# Fitting a nanobody to an ABM domain

How does a binder grip a surface where oily side chains lie among charges and polar groups? Covering hydrocarbon is generally favorable, but burying a polar group without a partner is costly. That is the problem at this site on an ABM domain-containing protein from Candidatus Heimdallarchaeota archaeon LC_3, where helices, strands and a loop meet. All structures and binding outcomes here come from computation, not measurement.

Target sequence: MVHITISYSVEDYDKWNSTFNFHSETRKKAGCLSATVYVNPDDRNSLNILFEWDSKENFNKFLSNPELKEGMAKSGLTSQPTIKFWDLHKE

Starting nanobody: DVQLVESGGGLVQPGGSLRLSCAASESYIALLNMAWYRQGPGEQRELVAVITFKDKTKYADSVKGRFTISRDNAKNMVYLLMSNLRPEDTAVYYCNRENSEPWGQGTQVTVSS

Predicted starting complex, target first:
Amino acid sequence: MVHITISYSVEDYDKWNSTFNFHSETRKKAGCLSATVYVNPDDRNSLNILFEWDSKENFNKFLSNPELKEGMAKSGLTSQPTIKFWDLHKE
Amino acid sequence: DVQLVESGGGLVQPGGSLRLSCAASESYIALLNMAWYRQGPGEQRELVAVITFKDKTKYADSVKGRFTISRDNAKNMVYLLMSNLRPEDTAVYYCNRENSEPWGQGTQVTVSS
């Protein structure tokens, strides 16, 4: 299991949200275990999404799918994503 | 983080063509703006071409119409097709995330008469 944050801006939150939710089952079938969406309290169009994926391999495979690029275009992204990988901190 | 390895450089005559390749270790480069830069002898590194996360392309004026940037996300590759090469295109060419560090070894392109 890998923890990933992806941050970007969009032109319209409601348009993005509809597209994001439409693809929820596709992400799940690809190996996405959870997705938690955070918005900037001063700008709903500034997003930070915390993902859990079953593996880094499946995450990378999903990103290679041409349908993802088409979905990003339809979602109205206005900035390139910032992608970071995380480990759960343990004492 | 992401390792990028440039290849495909060499010696070519003026008017010739080369295709540079950039192999990435991670597929998430598909979501990033990727770029080719070059550095000639005694010069500062300059931006040559960009392919955005939306697959839009942008070129330096000096190479517009002669160079084409592209990518193949299935192979984790970024390419620079260089046509109608000129001696002033002689440089070490680097692939990187746009406005990012560190830099790889690059690949040498030499255009000589």

Numbering runs sequentially along each chain, without an antibody scheme. Every edit is to the binder, and each design builds on the running best.

## Phe53Asn

After Phe53Asn, the binder is predicted to hold the target far more loosely than the starting design does. In CDR2, Phe53 lies against the target's Met72, Leu77 and Ser79 through Pro81, with a backbone hydrogen bond to Lys69. Asparagine yields no reliable pose, probably because it is too small to cover that surface.

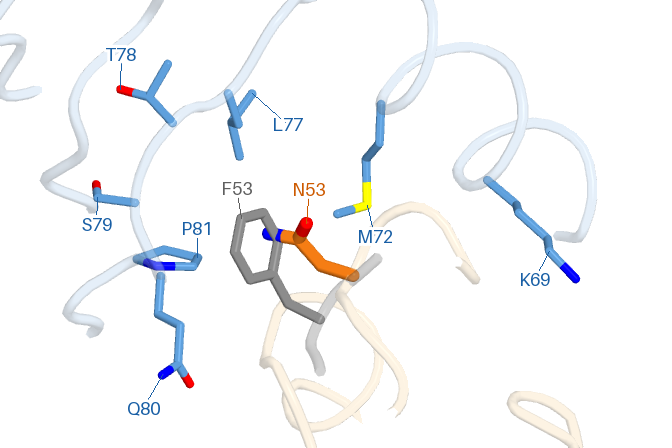
Phe53Asn near the target's Met72, Leu77 and Pro81, with the old side chain gray, the new one orange and target residues blue. In every panel, a dashed line is a polar contact in that particular model; some don't hold up in repeat predictions, and the text doesn't count them.

## Leu31Asn and Asp55Leu

Were the binder to take on Leu31Asn and Asp55Leu, the expected result would be a large loss of binding. Leu31 in CDR1 nestles among the target's Leu63, Met72, Pro81 and Ile83, while Asp55 in CDR2 forms a salt bridge with its Lys69. The pose becomes uncertain, and either reversal of polarity could be responsible.

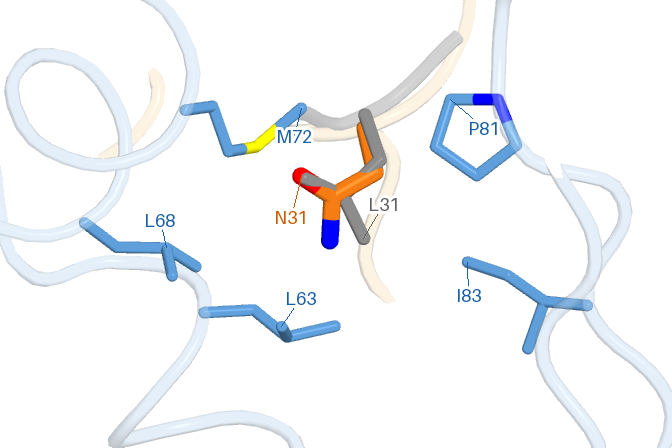
Leu31Asn, laid onto the earlier pose, near the target's Leu63, Met72 and Ile83.

## Lys54Ile

Lys54Ile, compared with the running best, produces tighter predicted binding. This CDR2 position trades a hydrogen bond to the backbone of the target's Leu77 for packing on its Met72 and Ala73, a nonpolar surface that plausibly suits isoleucine. The binder's framework Asn73 also meets the target's Ser64, while its Glu26 loses a hydrogen bond to the target's Asn60. Ile54 is carried forward.

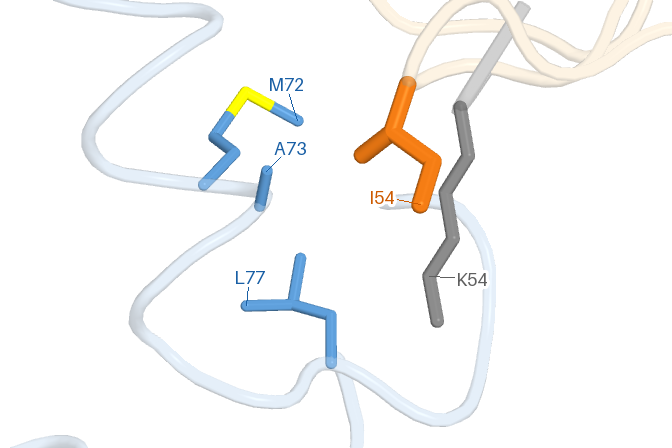
Lys54Ile beside the target's Met72, Ala73 and Leu77.

## Leu31Phe

Leu31Phe modifies the binder, and its computed affinity falls. The ring keeps leucine's partners and also reaches the target's Ile6. However, the binder loses Glu26's salt bridge with the target's Lys56, along with backbone hydrogen bonds from Ala30 and Phe53 to the target's Lys69. The extra bulk may displace the loops.

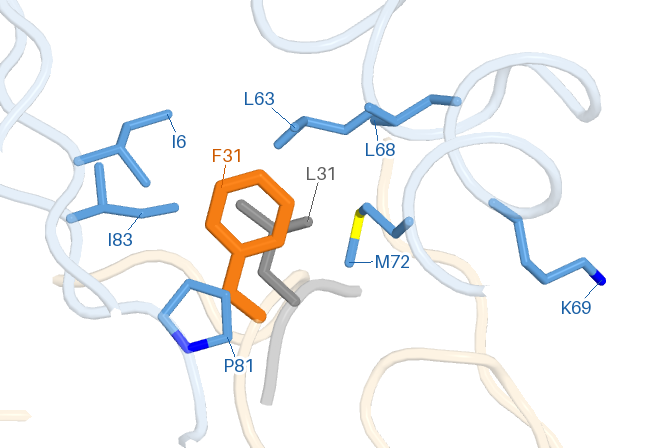
Leu31Phe among the target's Ile6, Leu63, Met72 and Ile83.

## Leu31Arg and Phe53Tyr

Carrying Leu31Arg and Phe53Tyr, the binder is predicted to bind much more weakly than the running best. No dependable pose replaces the packing both old residues made around the target's Met72 and Pro81. Burying arginine's charge could be costly, but the tyrosine's effect cannot be separated from it.

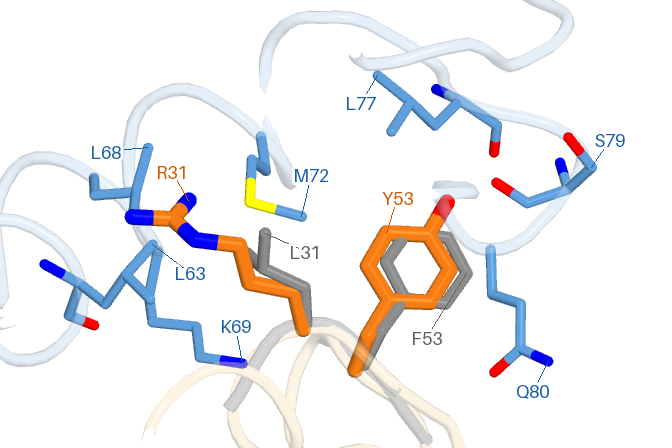
Leu31Arg and Phe53Tyr, laid onto the earlier pose, near the target's Leu63, Met72 and Leu77.

## Tyr28Thr and Ala30Lys

After Tyr28Thr and Ala30Lys, the modelled grip is far looser, and no clear pose emerges. In CDR1, Tyr28 rests on the target's Phe85, and Ala30's backbone bonds to its Lys69. Threonine removes the ring and lysine brings positive charge near another lysine; either might hurt.

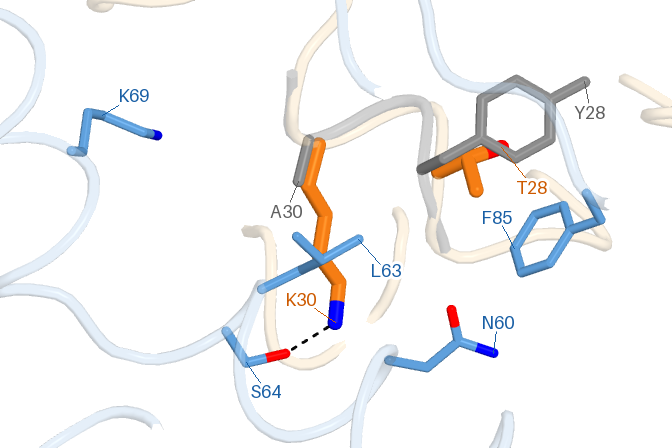
Tyr28Thr and Ala30Lys with the target's Leu63, Lys69 and Phe85.

## Ser27Leu and Leu32Gly

With Ser27Leu and Leu32Gly, the binder would be expected to lose much of its binding. Ser27 sits against the target's Asn60, while Leu32 only grazes its Gln80, Pro81 and Ile83. The new pose is unreliable. Leucine may suit the polar neighbor poorly, or glycine may loosen CDR1.

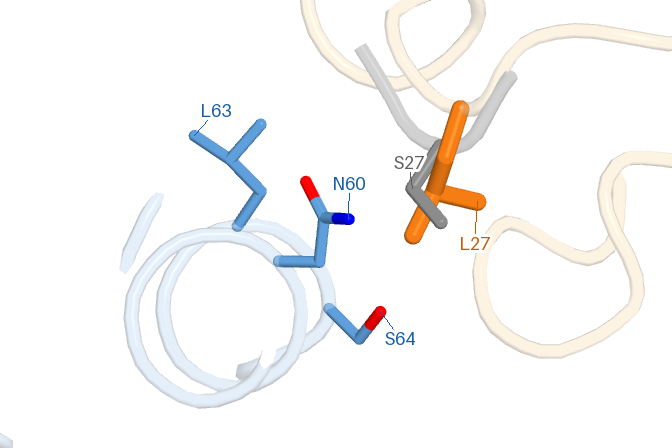
Ser27Leu near the target's Asn60, Leu63 and Ser64.

## Asp55Glu

Asp55Glu produces much looser computed binding than the running best. Asp55 now only brushes the target's Lys69, whereas glutamate packs against it and forms a salt bridge. Yet the binder's Ala30 and Phe53 both lose their backbone bonds to that lysine. The longer acid may gain its pairing at their expense.

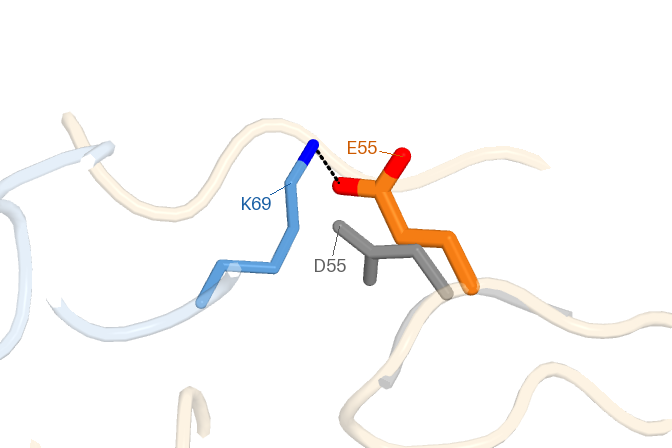
Asp55Glu beside the target's Lys69.

## Asp55Leu

With Asp55Leu alone, predicted affinity falls steeply and the pose is unresolved. Aspartate's light contact with the target's Lys69 hardly explains so large a loss. Since glutamate also fares badly, the short acid may help shape CDR2.

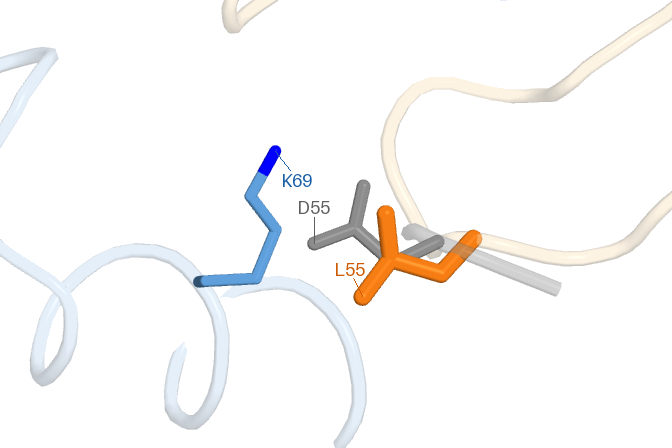
Asp55Leu next to the target's Lys69.

## Ser27Ile

Carrying Ser27Ile, the binder is greatly impaired in modelled binding. Serine touches the target's Asn60, but isoleucine finds no lasting partner. The binder's Tyr28 now meets the target's Lys56 and Asn60, while the Glu26 salt bridge and both backbone bonds to the target's Lys69 disappear. The branched side chain seems to unseat CDR1.

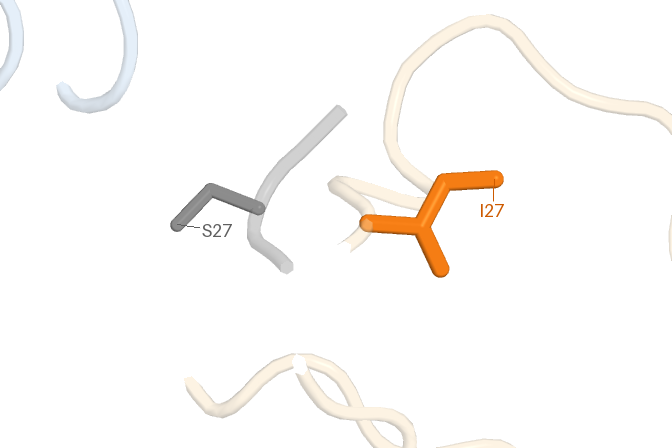
Ser27Ile, with the old binder laid onto the new pose and no target residue close enough to draw.

## Ser27His

After Ser27His, the binder is predicted to hold on more tightly than the running best does. Histidine keeps serine's packing on the target's Asn60 and adds a hydrogen bond to it. A polar ring is a plausible match for that amide, and His27 is carried forward.

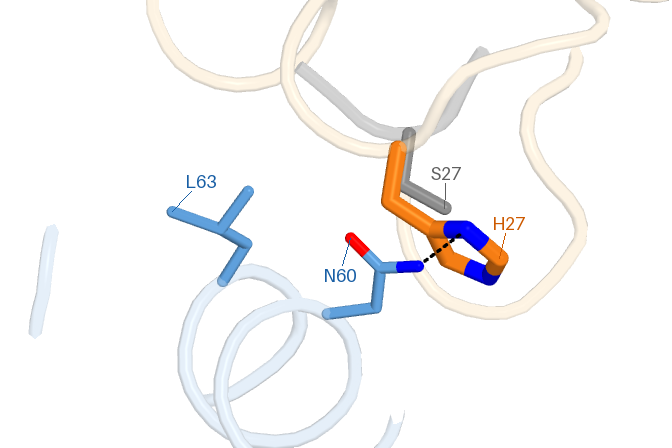
Ser27His beside the target's Asn60 and Leu63.

## Phe53Arg and Ser100Ala

Were the binder to adopt Phe53Arg and Ser100Ala, its computed binding would improve. Arginine still packs on the target's Met72 and Leu77, and gives up the Pro81 contact and Lys69 backbone bond while hydrogen bonding to Gln80 and the Ser79 backbone. A long stem with a polar tip seems suited to this mixed surface.

The binder's Ala30, Leu32 and Ile54 gain packing on the target's Leu63, Pro81 and Lys69, respectively. Its framework Arg71 also no longer sits near that lysine's like charge, though Ala30 loses its backbone bond. Position 100 in CDR3 makes no steady contact before or after, but neither edit is tested alone. Both are carried forward.

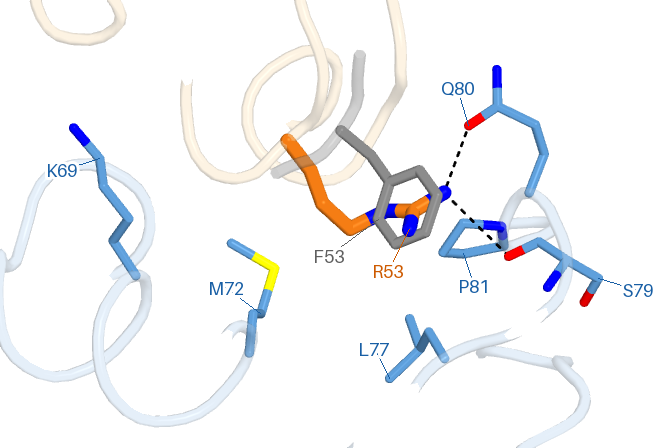
Phe53Arg against the target's Met72, Leu77, Ser79 and Gln80.

## Leu31Ala

Leu31Ala, compared with the running best, gives far weaker predicted binding. Leu31 now fits among the target's Leu63, Leu68, Met72 and Ile83. Alanine yields no convincing pose, presumably because a methyl group leaves this pocket mostly empty.

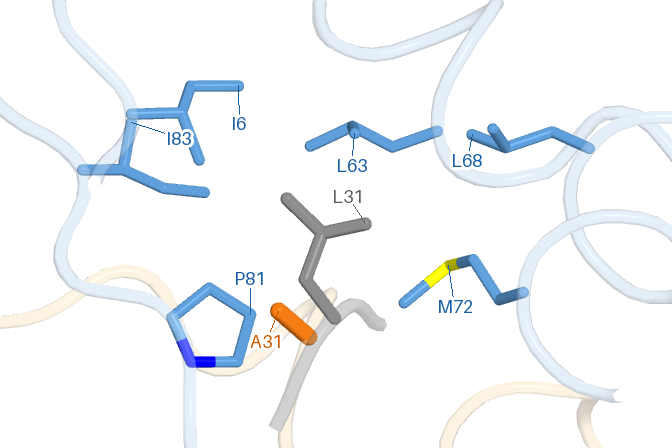
Leu31Ala among the target's Leu63, Leu68, Met72 and Ile83.

## Tyr28Trp and Leu31Phe

Tyr28Trp and Leu31Phe alter the binder, and its expected affinity drops sharply. Tyr28 lies on the target's Ile83 and Phe85, beside Leu31's pocket. Enlarging both leaves the pose uncertain and may crowd the site. Phe31 was already unfavorable alone, so tryptophan's share is unknown.

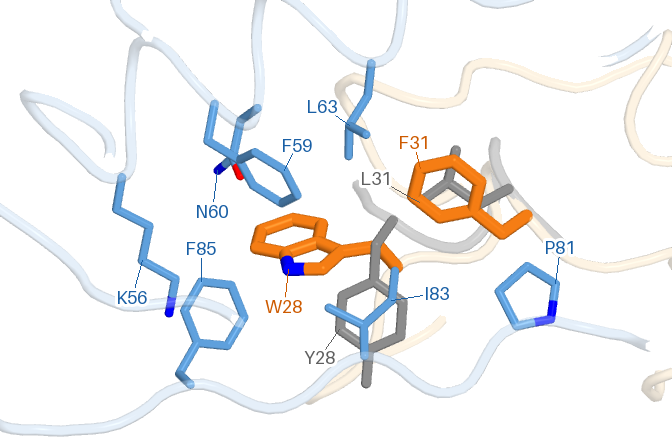
Tyr28Trp and Leu31Phe near the target's Leu63, Ile83 and Phe85.

## Leu31Ile

Carrying Leu31Ile, the binder is about unchanged in predicted binding. Isoleucine keeps the target's Met72 and Ile83 and exchanges Leu63 and Leu68 for Pro81, while the binder's His27 loses its hydrogen bond. Similar size and oiliness probably make the swap tolerable. The running best keeps leucine.

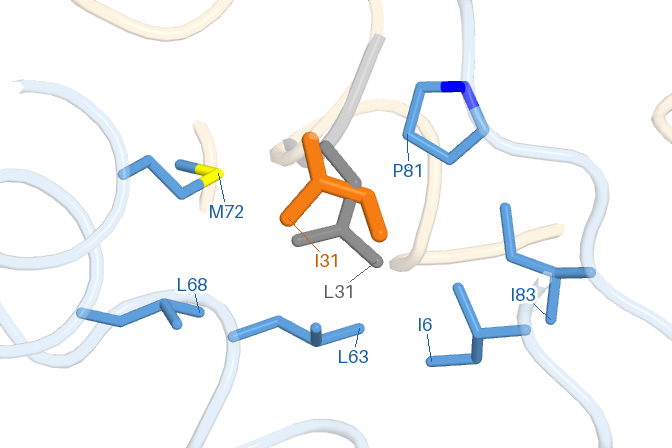
Leu31Ile among the target's Leu63, Met72, Pro81 and Ile83.

## His27Ser and Arg53Phe

After His27Ser and Arg53Phe, the modelled hold is much looser. These reversions restore the original packing but remove hydrogen bonds to the target's Asn60, Ser79 and Gln80. The binder's Arg71 again sits near the target's Lys69. The loss suggests that the polar contacts matter, without showing which matters most.

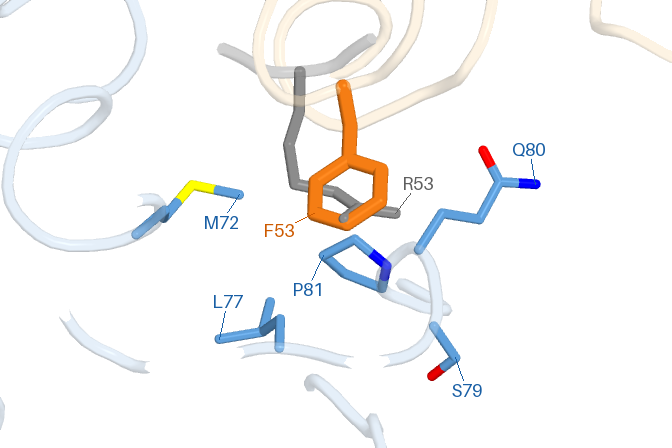
Arg53Phe against the target's Met72, Leu77, Gln80 and Pro81.

## Tyr28Phe and Leu31Met

With Tyr28Phe and Leu31Met, the predicted result would be a large loss of binding, with no trustworthy pose. Both replacements could in principle keep the nonpolar packing around the target's Ile83, so the old contacts do not explain this. The missing hydroxyl or methionine's flexibility might matter.

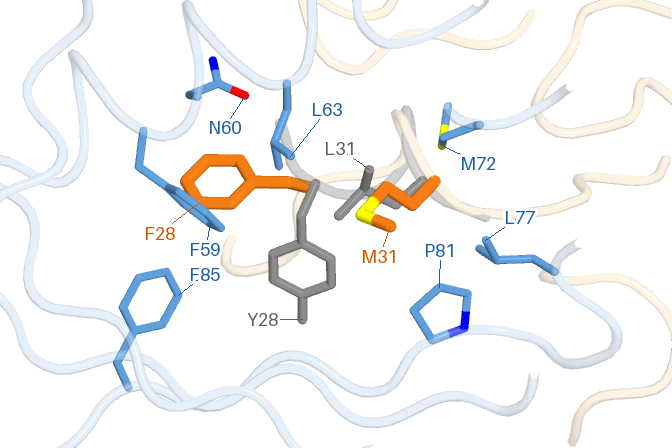
Tyr28Phe and Leu31Met near the target's Leu63, Met72 and Phe85.

## Ala30Gln and Ile54Leu

Ala30Gln and Ile54Leu produce far looser computed binding than the running best. Ala30 touches the target's Leu63, and Ile54 lies along its Lys69, Met72 and Ala73. With no settled pose, the cause is unclear: glutamine may be too large, or leucine differently shaped enough to fit poorly.

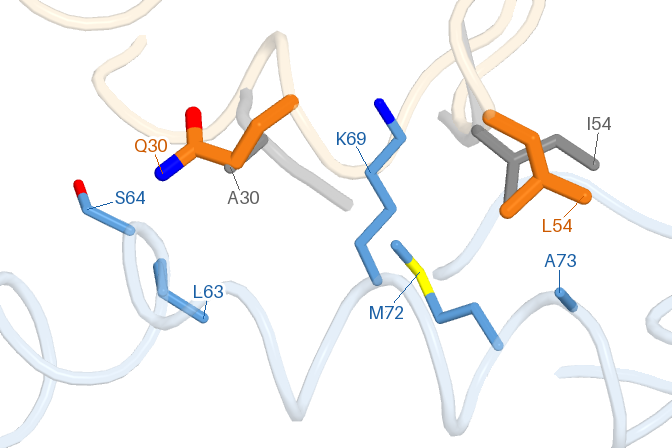
Ala30Gln and Ile54Leu near the target's Leu63, Lys69, Met72 and Ala73.

## What this target wants

The best design combines Ser27His, Phe53Arg, Lys54Ile and Ser100Ala. It is predicted to bind far better than the start, with a confidently modelled interface.

Final sequence: DVQLVESGGGLVQPGGSLRLSCAASEHYIALLNMAWYRQGPGEQRELVAVITRIDKTKYADSVKGRFTISRDNAKNMVYLLMSNLRPEDTAVYYCNRENAEPWGQGTQVTVSS

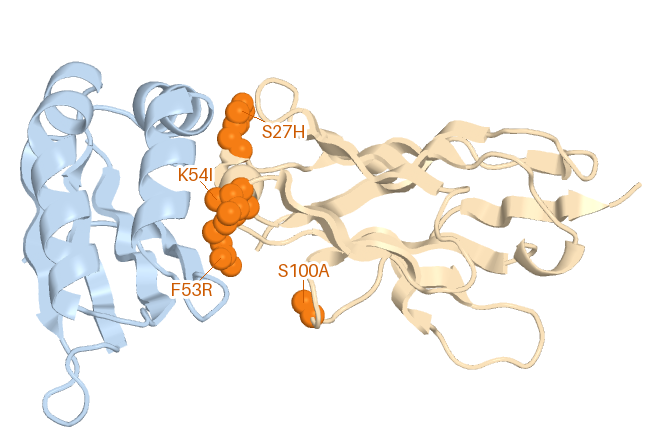
The final complex, with the target pale blue, the binder pale orange and side chains that differ from the start as orange spheres.

The predictions favor an interface carried by CDR1 and CDR2. At its center, binder position 31 needs a medium, branched hydrocarbon, leucine or isoleucine, against the target's Met72 and Ile83. The binder's Ile54 covers the target's Met72 and Ala73, and its Tyr28 covers Ile83 and Phe85, though Tyr28 and Ala30 were never edited alone.

Around that core, the predictions favor well-placed polar groups: histidine at 27 for the target's Asn60, and a large side chain at 53, with arginine reaching the target's Ser79 and Gln80 in the best design. The binder's Glu26 and Asp55 pair with the target's Lys56 and Lys69.

They disfavor alanine or phenylalanine at 31, isoleucine at 27, asparagine at 53, and glutamate or leucine at 55. They also caution against chasing one new contact when it costs the binder the hydrogen bonds and salt bridges around it.